Editing a nanobody against an MmcQ/YjbR family protein

The target is an MmcQ/YjbR family DNA-binding protein from the Terrabacteria group.

Target sequence: MTFAQLRLLCLSLPEVEERETWGEATFRVREKIFLMGSPEGERVSVKASLDDQAGLIEMDPSTFAISAYTGRYGWVTVTLETVAPDLMHRLVTAAWKRTATKRAVAQYEAAATSSTPGAAPPSAGTSARSRAGAPRLRTPRSSR

Starting nanobody, numbered sequentially along the chain: EVQLVESGGGLVQAGGSLRLSCVASGITLRNSILAWYRQPPGNERDWVATIDDEVTLYADSVKGRFTVSRDNAKNTLYLQMNSLEPEDTATYYCWDYKRIIWGQGTLVTVSS

Predicted complex (target, then binder):
Amino acid sequence: MTFAQLRLLCLSLPEVEERETWGEATFRVREKIFLMGSPEGERVSVKASLDDQAGLIEMDPSTFAISAYTGRYGWVTVTLETVAPDLMHRLVTAAWKRTATKRAVAQYEAAATSSTPGAAPPSAGTSARSRAGAPRLRTPRSSR
Amino acid sequence: EVQLVESGGGLVQAGGSLRLSCVASGITLRNSILAWYRQPPGNERDWVATIDDEVTLYADSVKGRFTVSRDNAKNTLYLQMNSLEPEDTATYYCWDYKRIIWGQGTLVTVSS
């Protein structure tokens, strides 16, 4: 995927703003950075968990790496050319959820079900926590 | 009042094609960031594609088979689905992230 496509994913999330900081693009919710990287670079760093970081690197070490300065806090560096777009969508959404308030996340998830104008049961939607819900990135972890 | 209304779903055989529509009212799709999602029966809602005025991104599972487009004059977002497979069976939703609005969905059933 390209950086322009990544920018589109980030800016599609509620209250996300792009800001340049020290020559890099940063994506933020209320000044808290959850993703950053050079628009012309091959790689970006995204906020994750230590478990998800370890699992991603085990699954695909050519795409995922520990971030140089923030890696001890679970940040992962992602190679844009090789990352699957649906996986990147999950990572961006999860990073946003870790950075946004619980209220903002709840509004995002509730609105996924509350705007239906008809009686159609969309409706596994209220019980499904798919792409609007929590990501499932920890399954590959085997480090116990 | 802002609404997104999906249509064009139905039953189709594997290898077939469908075109879904999402008609917006109360907003202008120009300069909007919009997405298609799908929810397979009994499963979580999956992201399909996101589009703005210049850039489109697809989930890897649909890349090369699905095309998102829009007609700003008709205020309509489209999803052209080709080479349909049984795993594409889902209710398809359009979504506006900034306004936090889902459509009510249109069911696509792909028979083997």

All structures and changes in binding described here come from prediction, not from measurement.

The first mutant, I33→F, is predicted to be strongly deleterious. In the starting nanobody, I33 of CDR1 rests against L8, L11 and S12 on a target helix. With phenylalanine there, the nanobody can no longer be placed reliably on the target, so there are no new contacts to inspect. The likely trouble is that a rigid ring needs more room than the helix leaves. The starting design remains the parent sequence.

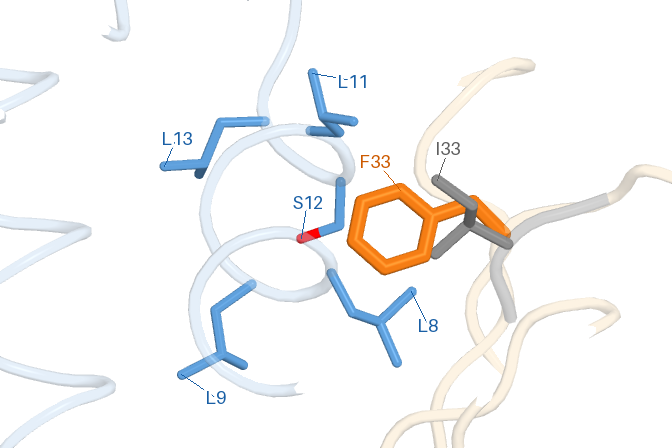
I33→F laid onto the parent's pose near target L8, L11 and S12, with the old side chain in gray, the new one in orange and target residues in blue. The close-ups each come from a single predicted structure, whose polar contacts are dashed; the text counts only contacts that most of the models share.

With I33→L, computed binding also goes down sharply, and the contacts with target L8, L11 and S12 give way to an uncertain pose. Leucine matches isoleucine in size and is similarly hydrophobic, but it branches one carbon farther from the backbone. This suggests that the site is sensitive to shape as well as volume. I33 stays.

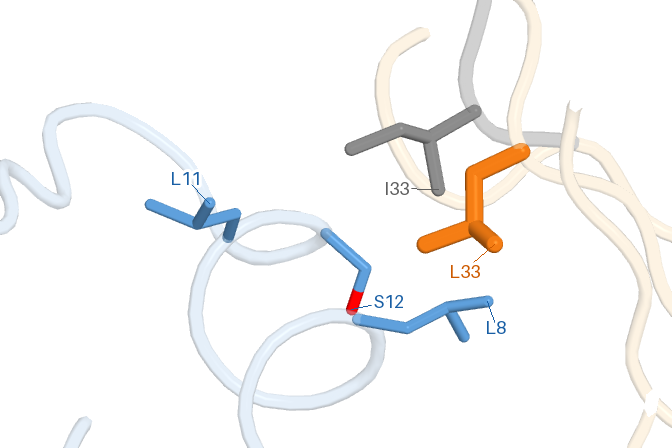
I33→L beside target L8, L11 and S12.

I100→F, in CDR3, is predicted to be beneficial. The isoleucine touches P14 in a target loop, while the phenylalanine reaches both P14 and E15. Aromatic faces often sit well against proline rings, which may account for the gain. The nanobody also shifts, so that its D60 forms a backbone hydrogen bond with target D86 and its W102 meets target A111. This mutant becomes the parent sequence.

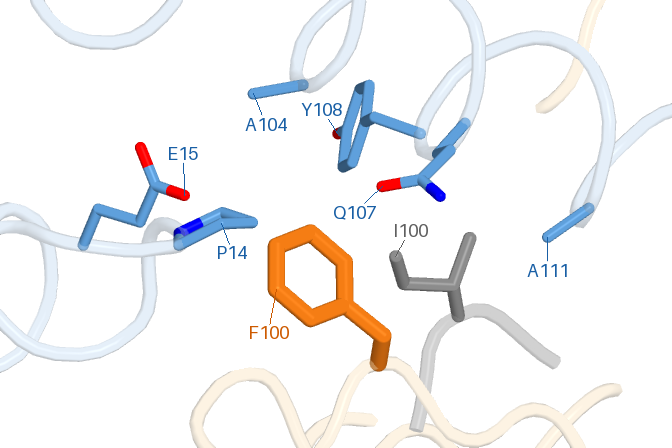
I100→F with target P14, E15, Q107, Y108 and A111.

Computed binding goes up with T50→M + A59→R, both in CDR2. Where T50 contacts target L8, the longer, flexible methionine covers L9 as well. A59 only grazes target D86, whereas arginine lies against it and forms a salt bridge. As the pose adjusts, the nanobody's F100 and W102 gain interactions with target A111, and its Y37 loses hydrogen bonds to target H89 and Y108. Both edits make chemical sense, but they arrive together, so neither can be given the credit alone. Both enter the parent sequence.

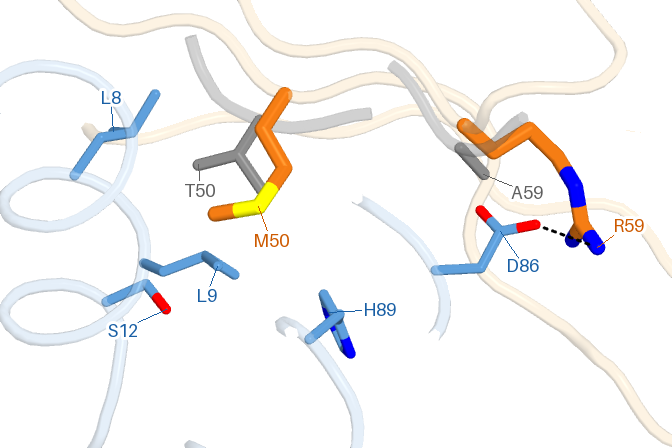
T50→M + A59→R with target L8, L9, S12, D86 and H89.

The pair T56→S + R59→D is predicted to be highly deleterious. In the parent sequence, T56 of CDR2 hydrogen-bonds through its backbone to target Q5, and R59 pairs with target D86. The mutant has no dependable bound arrangement. Serine could in principle keep a backbone bond, so suspicion falls on the aspartate, which would put a negative charge next to another, although the pair does not isolate that effect. Neither edit is kept.

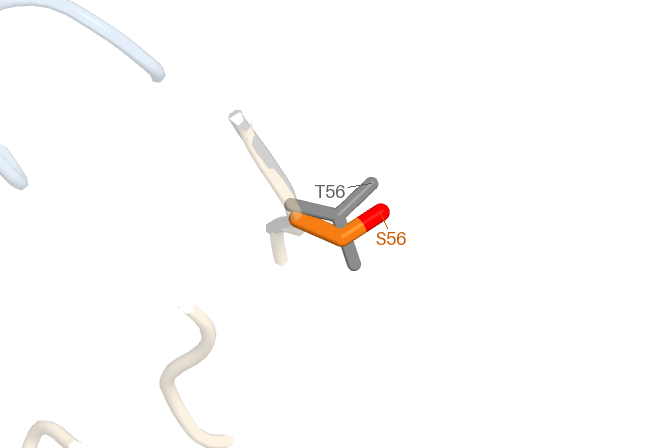
T56→S laid onto the parent's pose, with no target residue near enough to be drawn.

L57→G sends computed binding down steeply. This CDR2 leucine sits against target Q5, L9 and P85, and without it the placement of the nanobody becomes doubtful. Glycine removes the side chain that covers this largely nonpolar patch and also loosens the backbone, and either effect could be responsible. The parent sequence is unchanged.

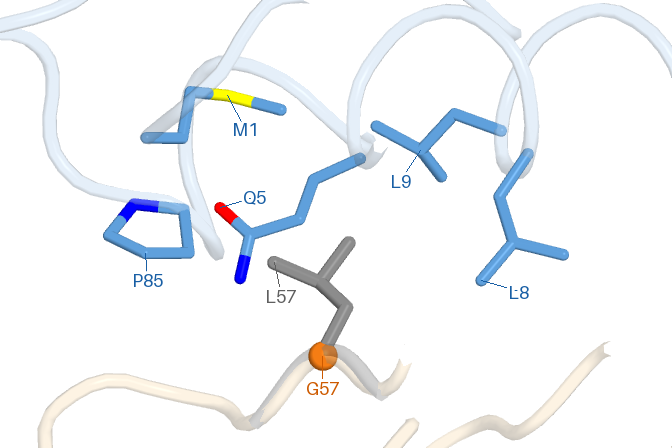
L57→G overlaid on the parent's pose, with target M1, Q5, L8, L9 and P85.

Back in CDR1, I33→V is predicted to be deleterious. Valine holds on to target L8 and S12 in a shifted pose but no longer reaches L11. The penalty is smaller than for leucine or phenylalanine, perhaps because valine shares isoleucine's branch at the beta carbon. Isoleucine seems to supply both that shape and the necessary reach, and it is retained.

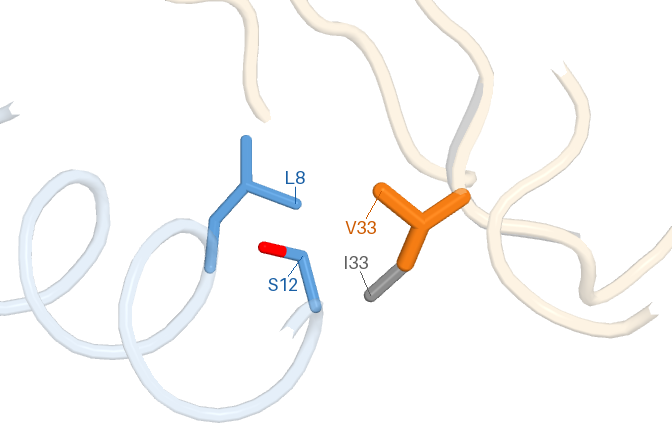
I33→V near target L8 and S12, with the parent laid onto the mutant's pose.

The CDR3 edit Y97→T is predicted to be beneficial. Tyrosine and threonine both contact target S12, so the local contacts do not explain the difference. The pose moves, however, and the nanobody's framework residue Y37 regains its hydrogen bonds to target H89 and Y108 and settles against Y108. In exchange, its F100 and W102 give up interactions with target A111. The smaller side chain may let the framework seat more favorably. T97 is carried forward.

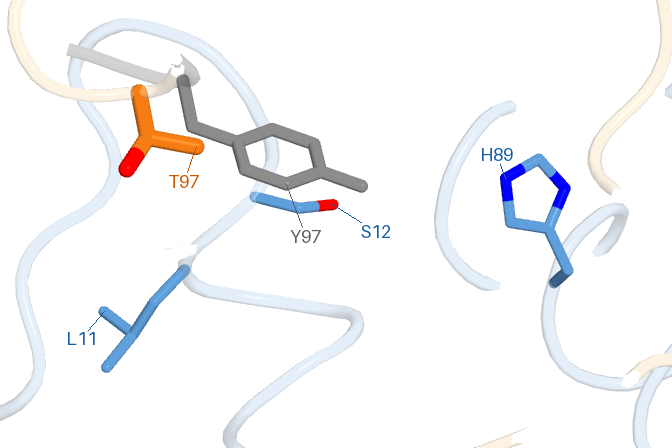
Y97→T with target L11, S12 and H89.

T56→N + F100→L leaves computed binding about where it is. Asparagine preserves the backbone hydrogen bond to target Q5. At nanobody position 100, phenylalanine touches target L13 and P14, while leucine, in a shifted pose, touches P14 and Q107. Another sizeable hydrophobic residue can apparently cover the proline, though the two edits could also be offsetting each other. The parent sequence keeps T56 and F100.

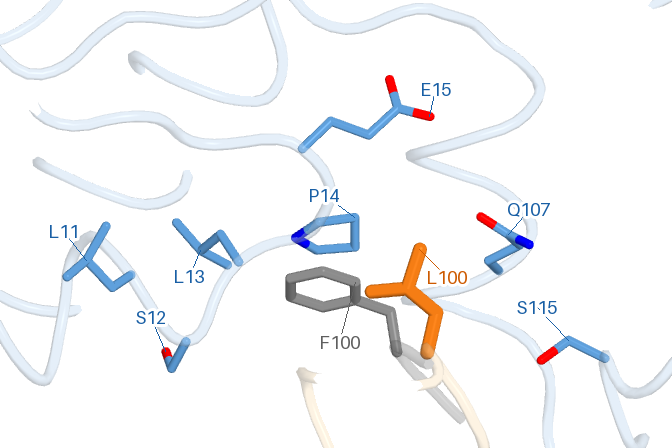
F100→L among target residues including L13, P14, E15 and Q107.

Y58→F is predicted to be neutral. The pose moves, but either ring at this CDR2 position makes only glancing contact with target P85. The tyrosine hydroxyl therefore seems to add little to the interface, and the edit is not adopted.

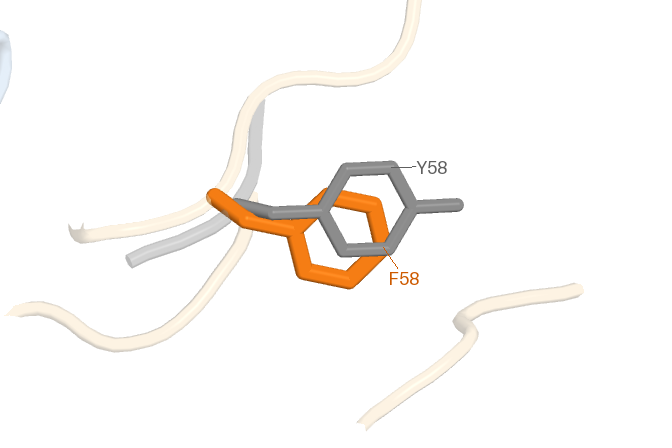
Y58→F, with no target residue close enough to be shown.

For L57→Q, the prediction is strongly deleterious. The leucine's contacts with target Q5, L9 and P85 are replaced by no trustworthy binding mode. Glutamine has roughly the bulk of leucine, so simply occupying the space is evidently not enough. Its amide is probably costly to bury beside a leucine and a proline, whose side chains offer no hydrogen-bonding partner. The edit is dropped.

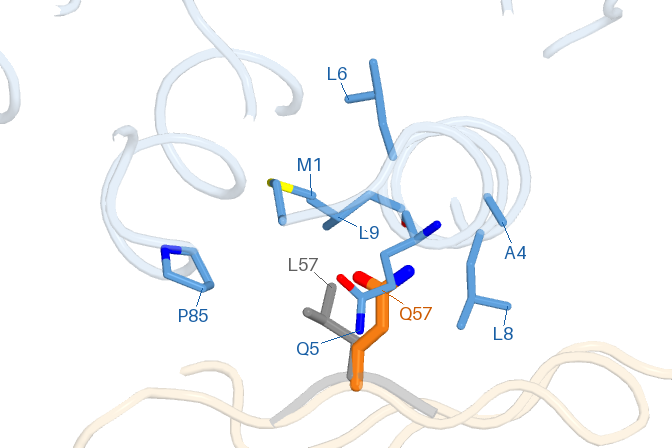
L57→Q superposed on the parent's pose, with target residues including Q5, L8, L9 and P85.

With L57→V, computed binding goes up. Valine itself touches less of the target, keeping Q5 and letting go of L9 and P85. But the nanobody resettles, bringing its W47 against target L9 and its Y37 against target H89. There are apparent costs too, as its I33 leaves target S12 and its R59 approaches the like-charged target R90. A plausible reading is that a compact hydrophobic residue preserves the character of the site while letting the framework aromatics move in. V57 joins the parent sequence.

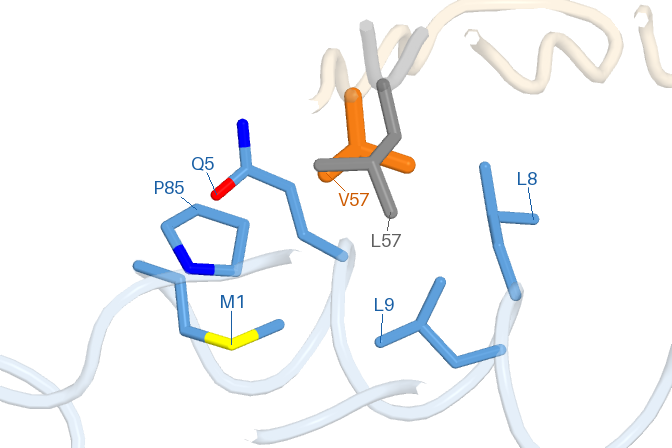
L57→V with target M1, Q5, L8, L9 and P85.

V57→H is predicted to be severely deleterious. Histidine reaches target M1, L9 and P85 in addition to the Q5 that valine touches, yet the nanobody's Y37 stops leaning on target H89 and its W47 loses target P85. The bulkier, more polar ring may be making its own contacts at the expense of the framework's. A side chain that touches more of the target does not necessarily improve the whole interface, and V57 stays.

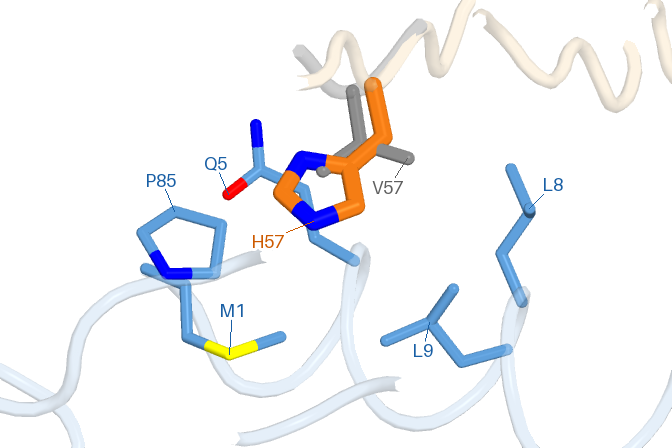
V57→H alongside target M1, Q5, L8, L9 and P85.

Computed binding goes down a long way with F100→K. In the current parent sequence, F100 lies across target S12, L13, P14 and Q107 and makes a backbone hydrogen bond to Q107. Lysine keeps only P14 from that set and adds a salt bridge to target E15. Elsewhere the nanobody's Y37 loses target H89, while its W47 gains a hydrogen bond to H89 and leaves target D86. The new charge pair presumably cannot repay the loss of broad nonpolar contact, and the mutant is set aside.

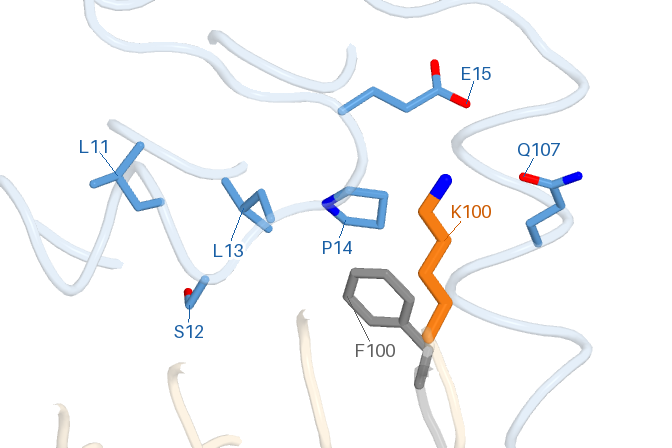
F100→K with target S12, L13, P14, E15 and Q107.

At the same position, F100→Q is predicted to be deleterious. Glutamine retains target P14 and Q107, including the backbone hydrogen bond, but loses S12 and L13. In the shifted pose, the nanobody's Y37 again parts from target H89, and its R99 loses a backbone hydrogen bond to target Q107. Keeping more of the ring's contacts may be why glutamine costs less than lysine, but both results point to a preference for a hydrophobic side chain. F100 is retained.

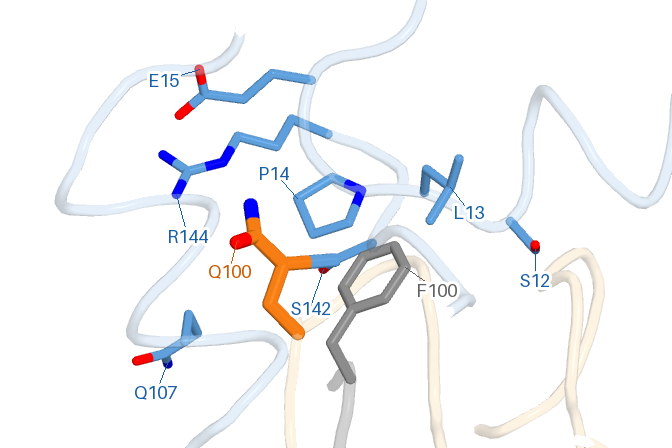
F100→Q with target residues including S12, L13, P14 and Q107.

On its own, T56→N is predicted to be neutral. The backbone hydrogen bond to target Q5 survives both the substitution and a shift in pose, as one would expect of a main-chain interaction. This also makes it more likely that F100→L is close to neutral in the earlier pairing, although the parent sequence differs. T56 stays.

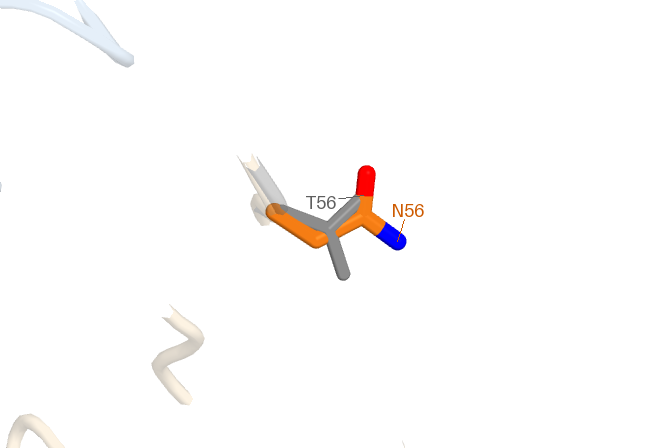
T56→N, with no target residue within drawing distance.

V55→D + R59→N drives computed binding far down. V55 of CDR2 sits against target A4, Q5 and L8, whereas aspartate only brushes A4 and L8. At nanobody position 59, asparagine avoids the like charge of target R90 but trades the salt bridge with target D86 for a hydrogen bond. The nanobody's Y37 also loses its packing against target H89, and its R99 loses the backbone bond to target Q107. A charge on a nonpolar patch and a missing salt bridge could both hurt, and their shares cannot be separated. Neither edit is kept.

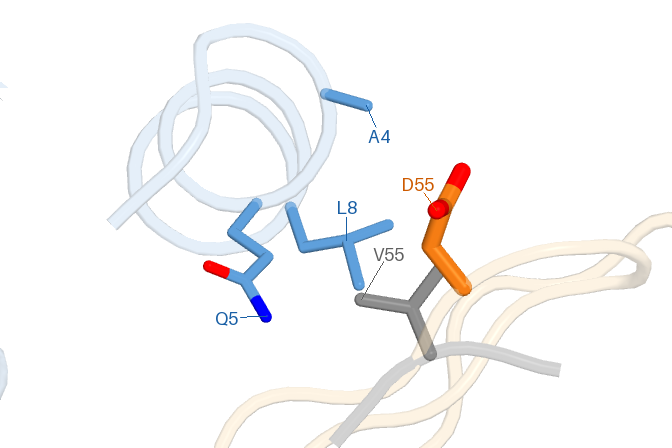
V55→D with target A4, Q5 and L8.

The best design overall carries T50→M + L57→V + A59→R + Y97→T + I100→F. Its predicted binding is far better than that of the starting nanobody, and its interface is modelled with confidence.

Final nanobody: EVQLVESGGGLVQAGGSLRLSCVASGITLRNSILAWYRQPPGNERDWVAMIDDEVTVYRDSVKGRFTVSRDNAKNTLYLQMNSLEPEDTATYYCWDTKRFIWGQGTLVTVSS

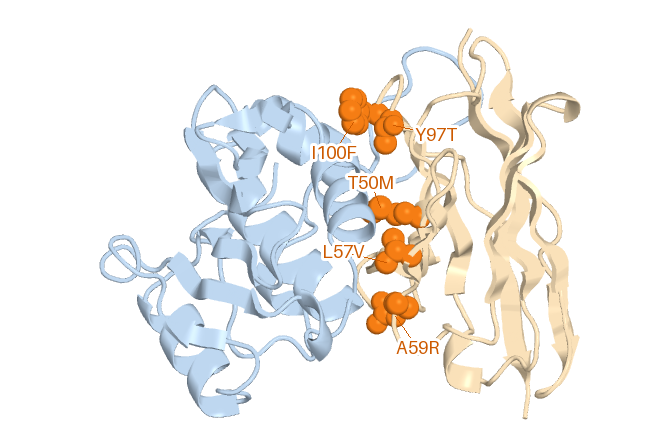
The whole final complex, with the target in pale blue, the nanobody in pale orange and the side chains that differ from the start as orange spheres.

For this target, the predictions favor well-fitted hydrophobic side chains along the helix that runs from A4 to S12. The nanobody supplies I33 against target L8 and L11, M50 against L8, L9 and S12, V55 against A4, Q5 and L8, and V57 against Q5. Shape matters most clearly at nanobody position 33, where isoleucine outperforms even its close relatives, and at 57, where valine does best and glycine or a polar residue does very poorly. The support for M50 and V55 comes only from paired edits. Beside target S12, a small threonine at nanobody position 97 is preferred to tyrosine.

Around target P14 and Q107, the predictions favor a large hydrophobic residue at nanobody position 100, either phenylalanine or probably leucine. Opposite target D86 they favor arginine at position 59, again on the evidence of paired edits. The nanobody's framework aromatics Y37 and W47, never edited themselves, between them cover target L9, P85, D86, H89 and Y108, while its positions 56 and 58 tolerate the modest substitutions tried alone. The changes to avoid are extra bulk or altered branching at nanobody position 33, polar or charged residues at 57 and 100, and probably an acid at 55 or 59.